# Designing a nanobody against a DUF1826 protein

The target is a DUF1826 domain-containing protein from Gammaproteobacteria. Its binding site consists mostly of loops, with some helix and strand.

Target sequence: MTSECKEYLVKASIAIQPEVSQSFAASRAVEANEPECLTSILRDHVNLAVWHRNLDAEISRFVTDLLGLRTEYSTMQYLSVTRPEDMALQVSSGLPTEFVSLHGFQAWLDDITLLMDMYCCLFEPKMVGLRLHIVDRAMCPRFHVDRVPVRLLCTYGGLGTQWLEESSVVRPDEPDARLPEQITSPAQIQSVPTGSVALLKGSAWIGNEAHGIVHRSPPASTEDTRLILGLDWL

Starting nanobody sequence: QVQLVESGGGLVRPGGSLRLSCAASGSVSSIDMAGWYRQAPGKQRELVARISRLSRTDYADSVKGRFTISRDNAKNAVYLQMNSLKPEDTAVYYCNALITTVRVTSYWGQGTQVTVSS

One part of the site, target Cys121 to Lys126, offers backbone hydrogen-bonding groups and the opposite charges of Glu124 and Lys126. The binder's CDR2 loop lies against it and reaches target Leu42. Another part, a hydrophobic patch of target Pro149, Trp205, Ile206 and Trp233, meets CDR3, CDR1 and some framework.

Numbering is sequential along each chain and follows no antibody scheme. All structures and binding effects here are model predictions, and experiments might show otherwise. Each trial changes the working design, the best so far, which is initially the starting nanobody.

## Trial 1: S29D/M33K

Against the target, the S29D/M33K variant is predicted to perform far worse than the working design. In CDR1, Ser29 grazes target Lys126 and Met33 rests against target Trp205. The variant has no reliable binding pose. Placing a lysine charge beside the hydrophobic patch may be costly, but the two changes cannot be judged separately.

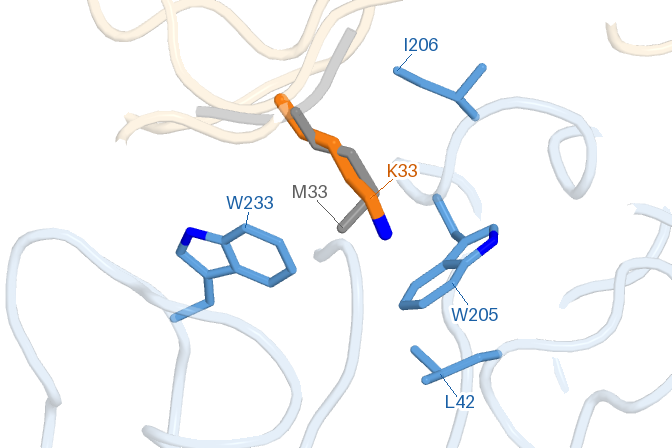
M33K is shown with the old side chain in gray, the new one in orange, and target Leu42, Trp205, Ile206 and Trp233 in blue. Here and below, any dashes link polar atoms that lie close in one sampled model; the text goes by what most predictions agree on, which may be fewer bonds.

## Trial 2: L98Y/T100D

With L98Y/T100D, predicted binding is tighter than in the working design. In CDR3, Tyr98 keeps the leucine's contacts with target Pro149, Ile206 and Trp233, adding Trp205 and a hydrogen bond to the Ile206 backbone. Binder Asp100 brushes target Lys126, whereas threonine makes no lasting contact.

The pose shifts: binder Ser30 bonds to target Lys126 and binder Leu47 meets target Ile16, while binder Asp32 and Met33 lose their packing. Tyrosine plausibly suits a hydrophobic patch edged with exposed backbone, though this trial does not isolate it. Both changes are carried forward.

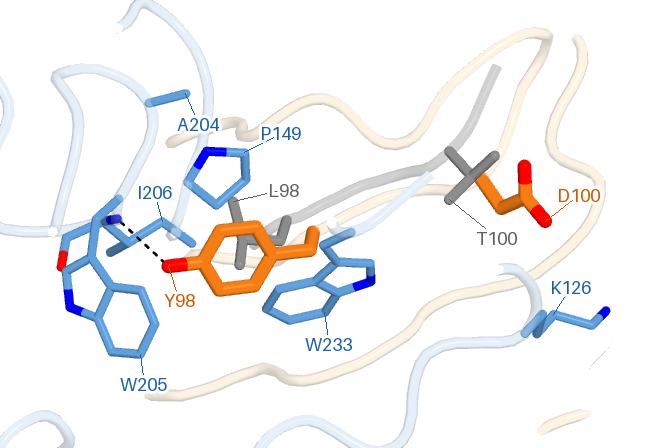
L98Y/T100D is shown with target Lys126, Pro149, Trp205, Ile206 and Trp233.

## Trial 3: R53S

For the R53S variant, the predicted strength of binding shrinks sharply. Arg53 in CDR2 lies against target Lys126 and hydrogen-bonds with target Glu124, using backbone groups on both sides. With serine, no dependable pose emerges. Serine retains the backbone groups, so the long side chain probably helps hold this arrangement together.

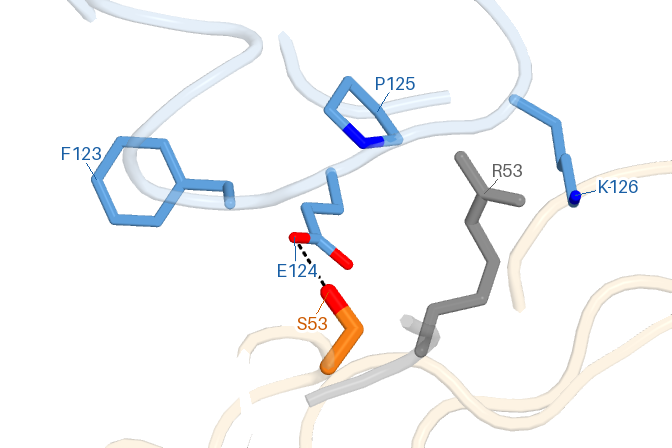
R53S is shown beside target Phe123, Glu124, Pro125 and Lys126.

## Trial 4: S30Y/A97V

S30Y/A97V is expected to leave the binder holding the target much less tightly. Ser30 in CDR1 hydrogen-bonds to target Lys126, and Ala97 in CDR3 only skims target Ile206. Both replacements are bulkier and might crowd their loops, but the variant cannot be placed with confidence, so the cause stays open.

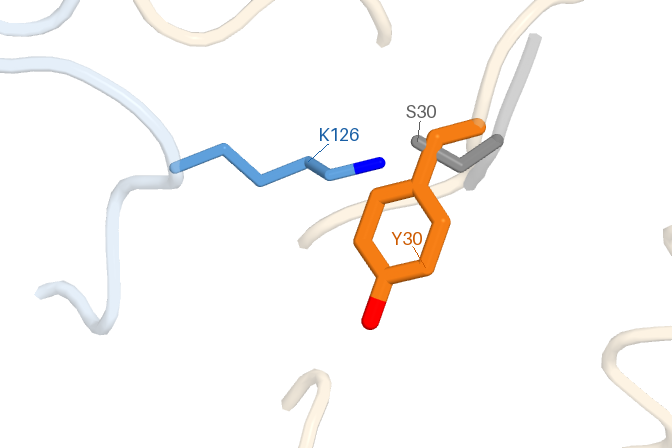
S30Y is shown near target Lys126, with the variant laid onto the earlier design's pose.

## Trial 5: R53W

The R53W variant is predicted to bind the target far worse. Binder Arg53 engages target Glu124 and Lys126, while the tryptophan variant finds no convincing pose. Since a small residue and a large one both fare badly, bulk alone seems insufficient. Arginine's flexible reach and hydrogen-bond donors may be what counts.

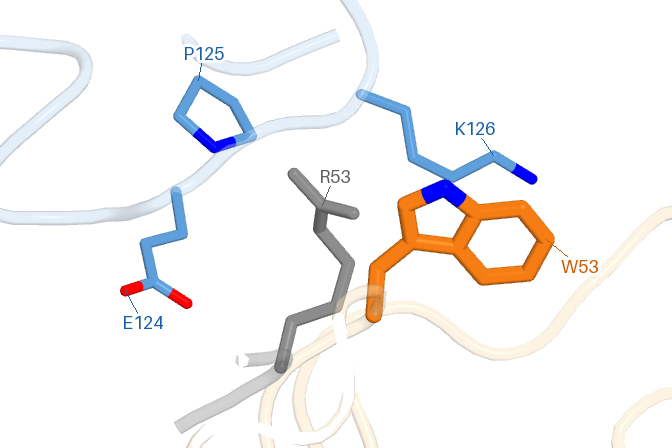
R53W is shown with target Glu124, Pro125 and Lys126.

## Trial 6: L54Y/R56M

Should L54Y/R56M be adopted, the target is expected to be held far more weakly. In CDR2, Leu54 rests on target Glu124 and bonds to it through its own backbone. Binder Arg56 forms a salt bridge with that glutamate and a hydrogen bond to the target Cys121 backbone. The variant's placement is uncertain. Methionine cannot replace arginine's polar contacts, a likely cost, although the tyrosine may also contribute.

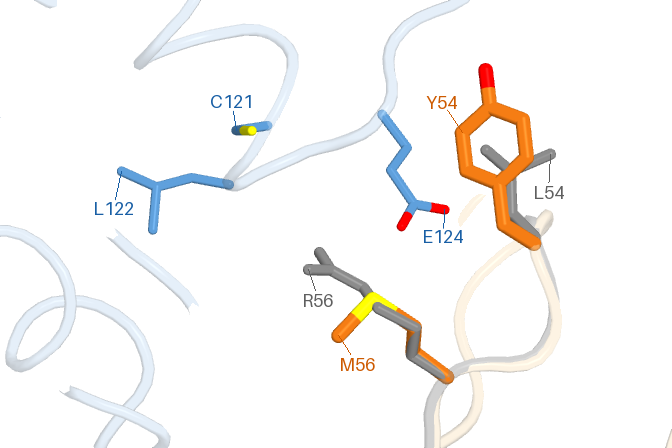
L54Y/R56M is shown with target Cys121, Leu122 and Glu124, with the variant laid onto the earlier design's pose.

## Trial 7: Y98R

Against the target, the Y98R variant is modelled as performing far worse than the working design. Binder Tyr98 covers the hydrophobic patch and bonds to the target Ile206 backbone, whereas arginine yields no trustworthy pose. Burying a charge among these nonpolar side chains probably costs more than any hydrogen bond could repay.

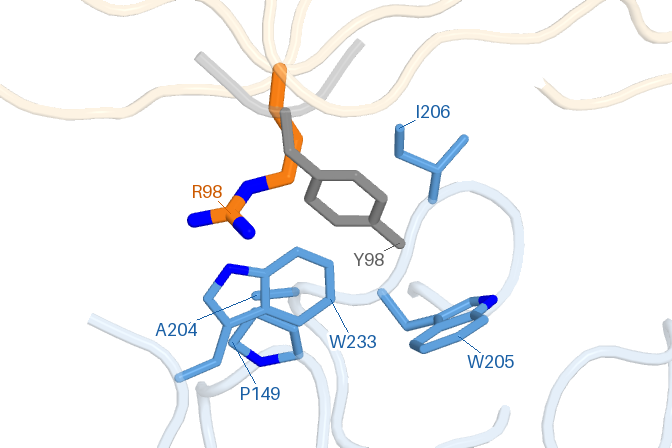
Y98R is shown among target Pro149, Ala204, Trp205, Ile206 and Trp233.

## Trial 8: D32N

With D32N, computed binding is tighter than in the working design. Asp32 in CDR1 scarcely reaches target Lys126 and Trp233. Asparagine packs against that tryptophan and hydrogen-bonds to the target Glu124 backbone. Its amide can donate a hydrogen bond and is easier to bury than a carboxylate, which may explain the gain.

Binder Asp100 and Val104 also gain packing, although binder Arg53 comes close to the like charge of target Lys126. D32N joins the working design.

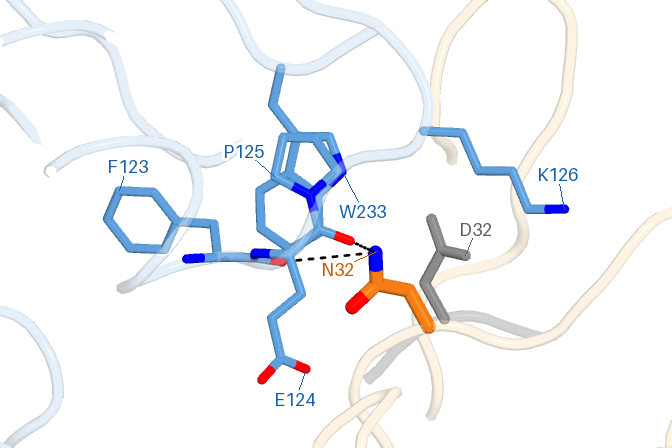
D32N is shown with target Phe123 to Lys126 and Trp233.

## Trial 9: S30D/S106M

For the S30D/S106M variant, the computed strength of binding shrinks. Binder Asp30 turns a marginal contact with target Lys126 into a salt bridge. In CDR3, Met106 packs against target Ala204, Ile206 and Glu209 but gives up serine's hydrogen bond to the Ala204 backbone. Binder Tyr98 and Asp100 gain hydrogen bonds, so the contacts do not readily explain the decline. An interface can look richer without faring better.

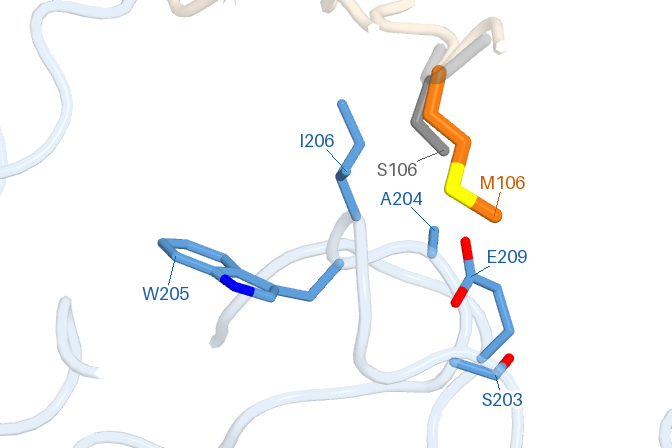
S106M is shown with target Ser203 to Ile206 and Glu209.

## Trial 10: S52F

S52F is predicted to leave the binder gripping the target more tightly. In CDR2, Ser52 hydrogen-bonds to target Glu124, and phenylalanine trades this for packing against target Leu42 and Glu124. Binder Arg53 and Arg56 gain bonds to the backbones of target Pro125 and Leu122, respectively.

Binder Arg53 also loses its close charge approach to target Lys126, though it and binder Trp108 shed some packing. The ring may fill space and seat the loop better. S52F is carried forward.

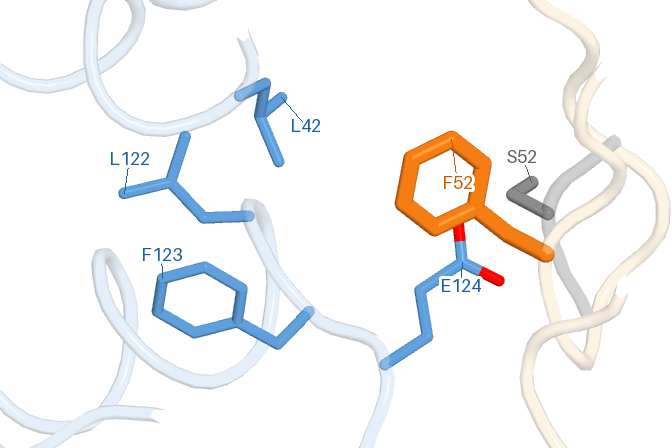
S52F is shown with target Leu42, Leu122, Phe123 and Glu124.

## Trial 11: N32K

The N32K variant is expected to bind the target far worse. Binder Lys32 bonds to the backbone of target Leu234, abandoning asparagine's contacts with target Glu124 and Trp233. Despite new packing elsewhere, binder Arg53 loses its backbone bond to target Glu124, and CDR3 loses some packing. The longer, charged side chain seems to unsettle neighbouring contacts.

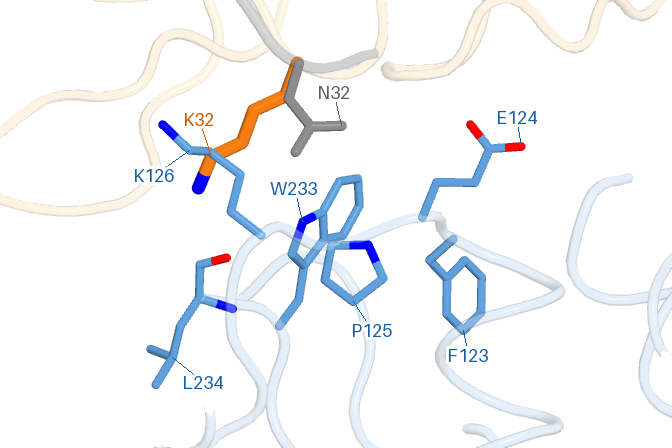
N32K is shown with target Glu124, Lys126, Trp233 and Leu234.

## Trial 12: N32Y/S55N

Should N32Y/S55N be adopted, the predicted hold on the target weakens. Binder Tyr32 lies against target Pro125, Lys126 and Trp233 but lacks asparagine's bond to the Glu124 backbone, and binder Asp100 and Val104 lose packing. CDR2 position 55 hardly meets target Glu124 with either residue. The tyrosine is thus the likelier cause, though it is not tested alone.

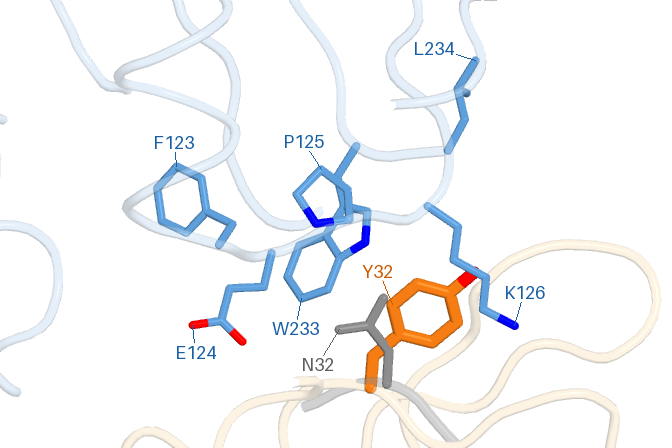
N32Y is shown with target Glu124, Pro125, Lys126 and Trp233.

## Trial 13: R53G/Y98L

Against the target, the R53G/Y98L variant is predicted to perform far worse than the working design. Binder Gly53 loses arginine's bonds to target Glu124 and Pro125. Binder Leu98 stays on the hydrophobic patch but loses target Trp205, Trp233 and the Ile206 backbone bond. The pose shifts, and binder Arg50 releases target Leu42. Weakening both parts of the interface together probably explains the large drop.

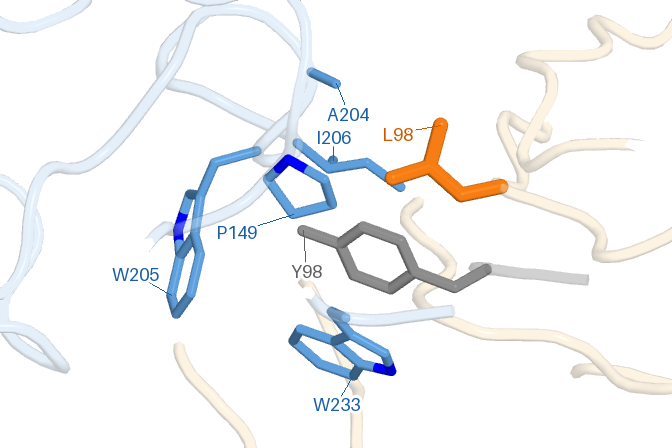
Y98L is shown with target Pro149, Ala204, Trp205, Ile206 and Trp233.

## Trial 14: N96V

With N96V, predicted binding is about the same as in the working design. At this CDR3 position, asparagine and valine both rest against target Ile206, suggesting that modest bulk matters more than the amide. The working design keeps Asn96.

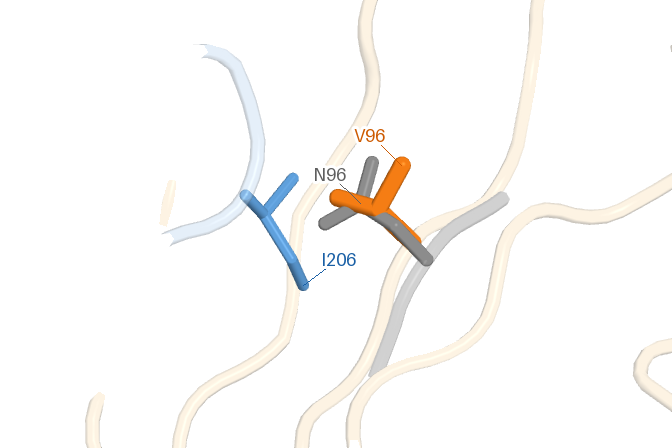
N96V is shown beside target Ile206.

## Trial 15: Y98Q

For the Y98Q variant, the modelled strength of binding shrinks. Binder Gln98 still touches target Pro149, Ile206 and Trp233, but loses Trp205 and the Ile206 backbone bond. Binder Val104 and Ser106 also lose packing. This single change supports a role for tyrosine itself, and glutamine's neutrality may explain why it costs less than arginine does in trial 7.

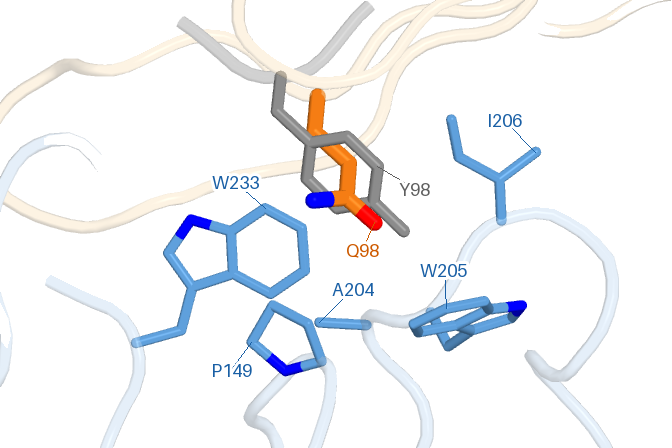
Y98Q is shown among target Pro149, Ala204, Trp205, Ile206 and Trp233.

## Trial 16: F52R/R56T

F52R/R56T is expected to leave the binder holding the target less tightly. Binder Arg56 touches target Leu9, bonds to the Cys121 and Leu122 backbones and pairs with Glu124, and threonine keeps none of this. Binder Arg52 takes over the bond to target Cys121 and still packs against Glu124, but loses phenylalanine's contact with Leu42. The relocated arginine appears to compensate only partly.

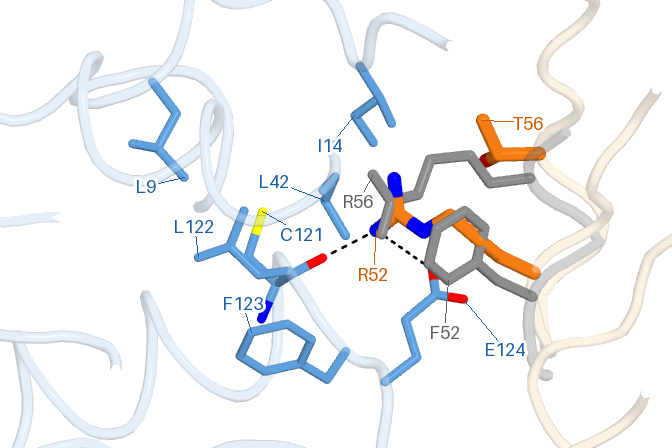
F52R/R56T is shown with target Leu9, Ile14, Leu42 and Cys121 to Glu124.

## Trial 17: R50W

The R50W variant is predicted to bind the target worse. Arg50 in CDR2 hydrogen-bonds to the target Leu42 backbone, whereas tryptophan leans on target Ile206. Binder Met33 gains contact with target Trp205, while binder Val104 leaves target Pro149. The new packing apparently does not make up for the losses, and the working design stands.

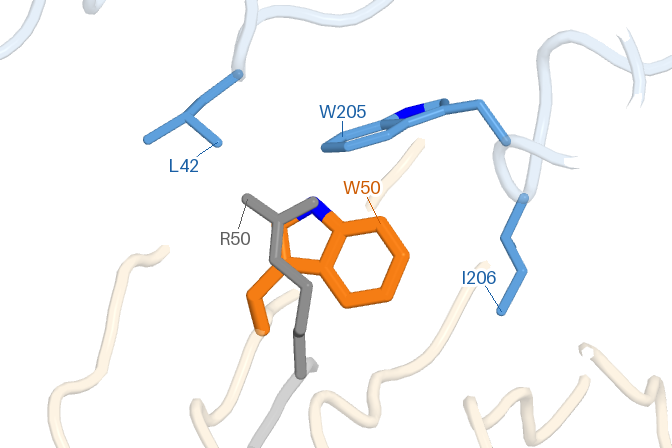
R50W is shown with target Leu42, Trp205 and Ile206.

## What this target wants from a binder

The best design overall comes from trial 10 and carries D32N/S52F/L98Y/T100D. It is predicted to bind far better than the starting nanobody, and its interface is modelled with confidence.

Final sequence: QVQLVESGGGLVRPGGSLRLSCAASGSVSSINMAGWYRQAPGKQRELVARIFRLSRTDYADSVKGRFTISRDNAKNAVYLQMNSLKPEDTAVYYCNAYIDTVRVTSYWGQGTQVTVSS

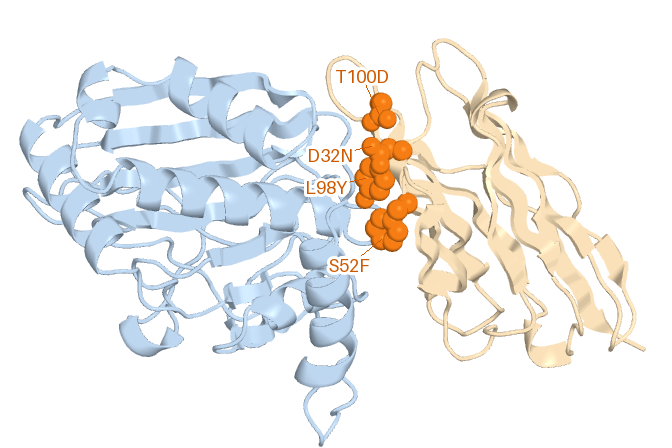
The final complex is shown with the target in pale blue, the binder in pale orange and the side chains that differ from the start as orange spheres.

Along target Cys121 to Lys126, the predictions favor hydrogen bonds to the backbone, supplied by a compact, neutral asparagine at binder position 32 and arginines at 53 and 56. Binder Arg56 also pairs with the charge of target Glu124, which binder Leu54 contacts as well. Toward target Leu42, they favor binder Phe52 for packing and binder Arg50 for another backbone bond.

On the hydrophobic patch, the predictions favor tyrosine at binder position 98, an aromatic residue that can also hydrogen-bond. Binder Val104, Ser106 and Trp108 support it, and position 96 accepts asparagine or valine. Binder Asp100 lies against target Lys126, but its own contribution is untested.

The predictions argue against lysine at binder position 32, serine or tryptophan at 53, arginine or glutamine at 98, and tryptophan at 50. Paired changes also suggest caution with a charge at 33, extra bulk at 32 or the removal of Arg56. Overall, they favor added packing that preserves the existing hydrogen bonds to the target's backbone.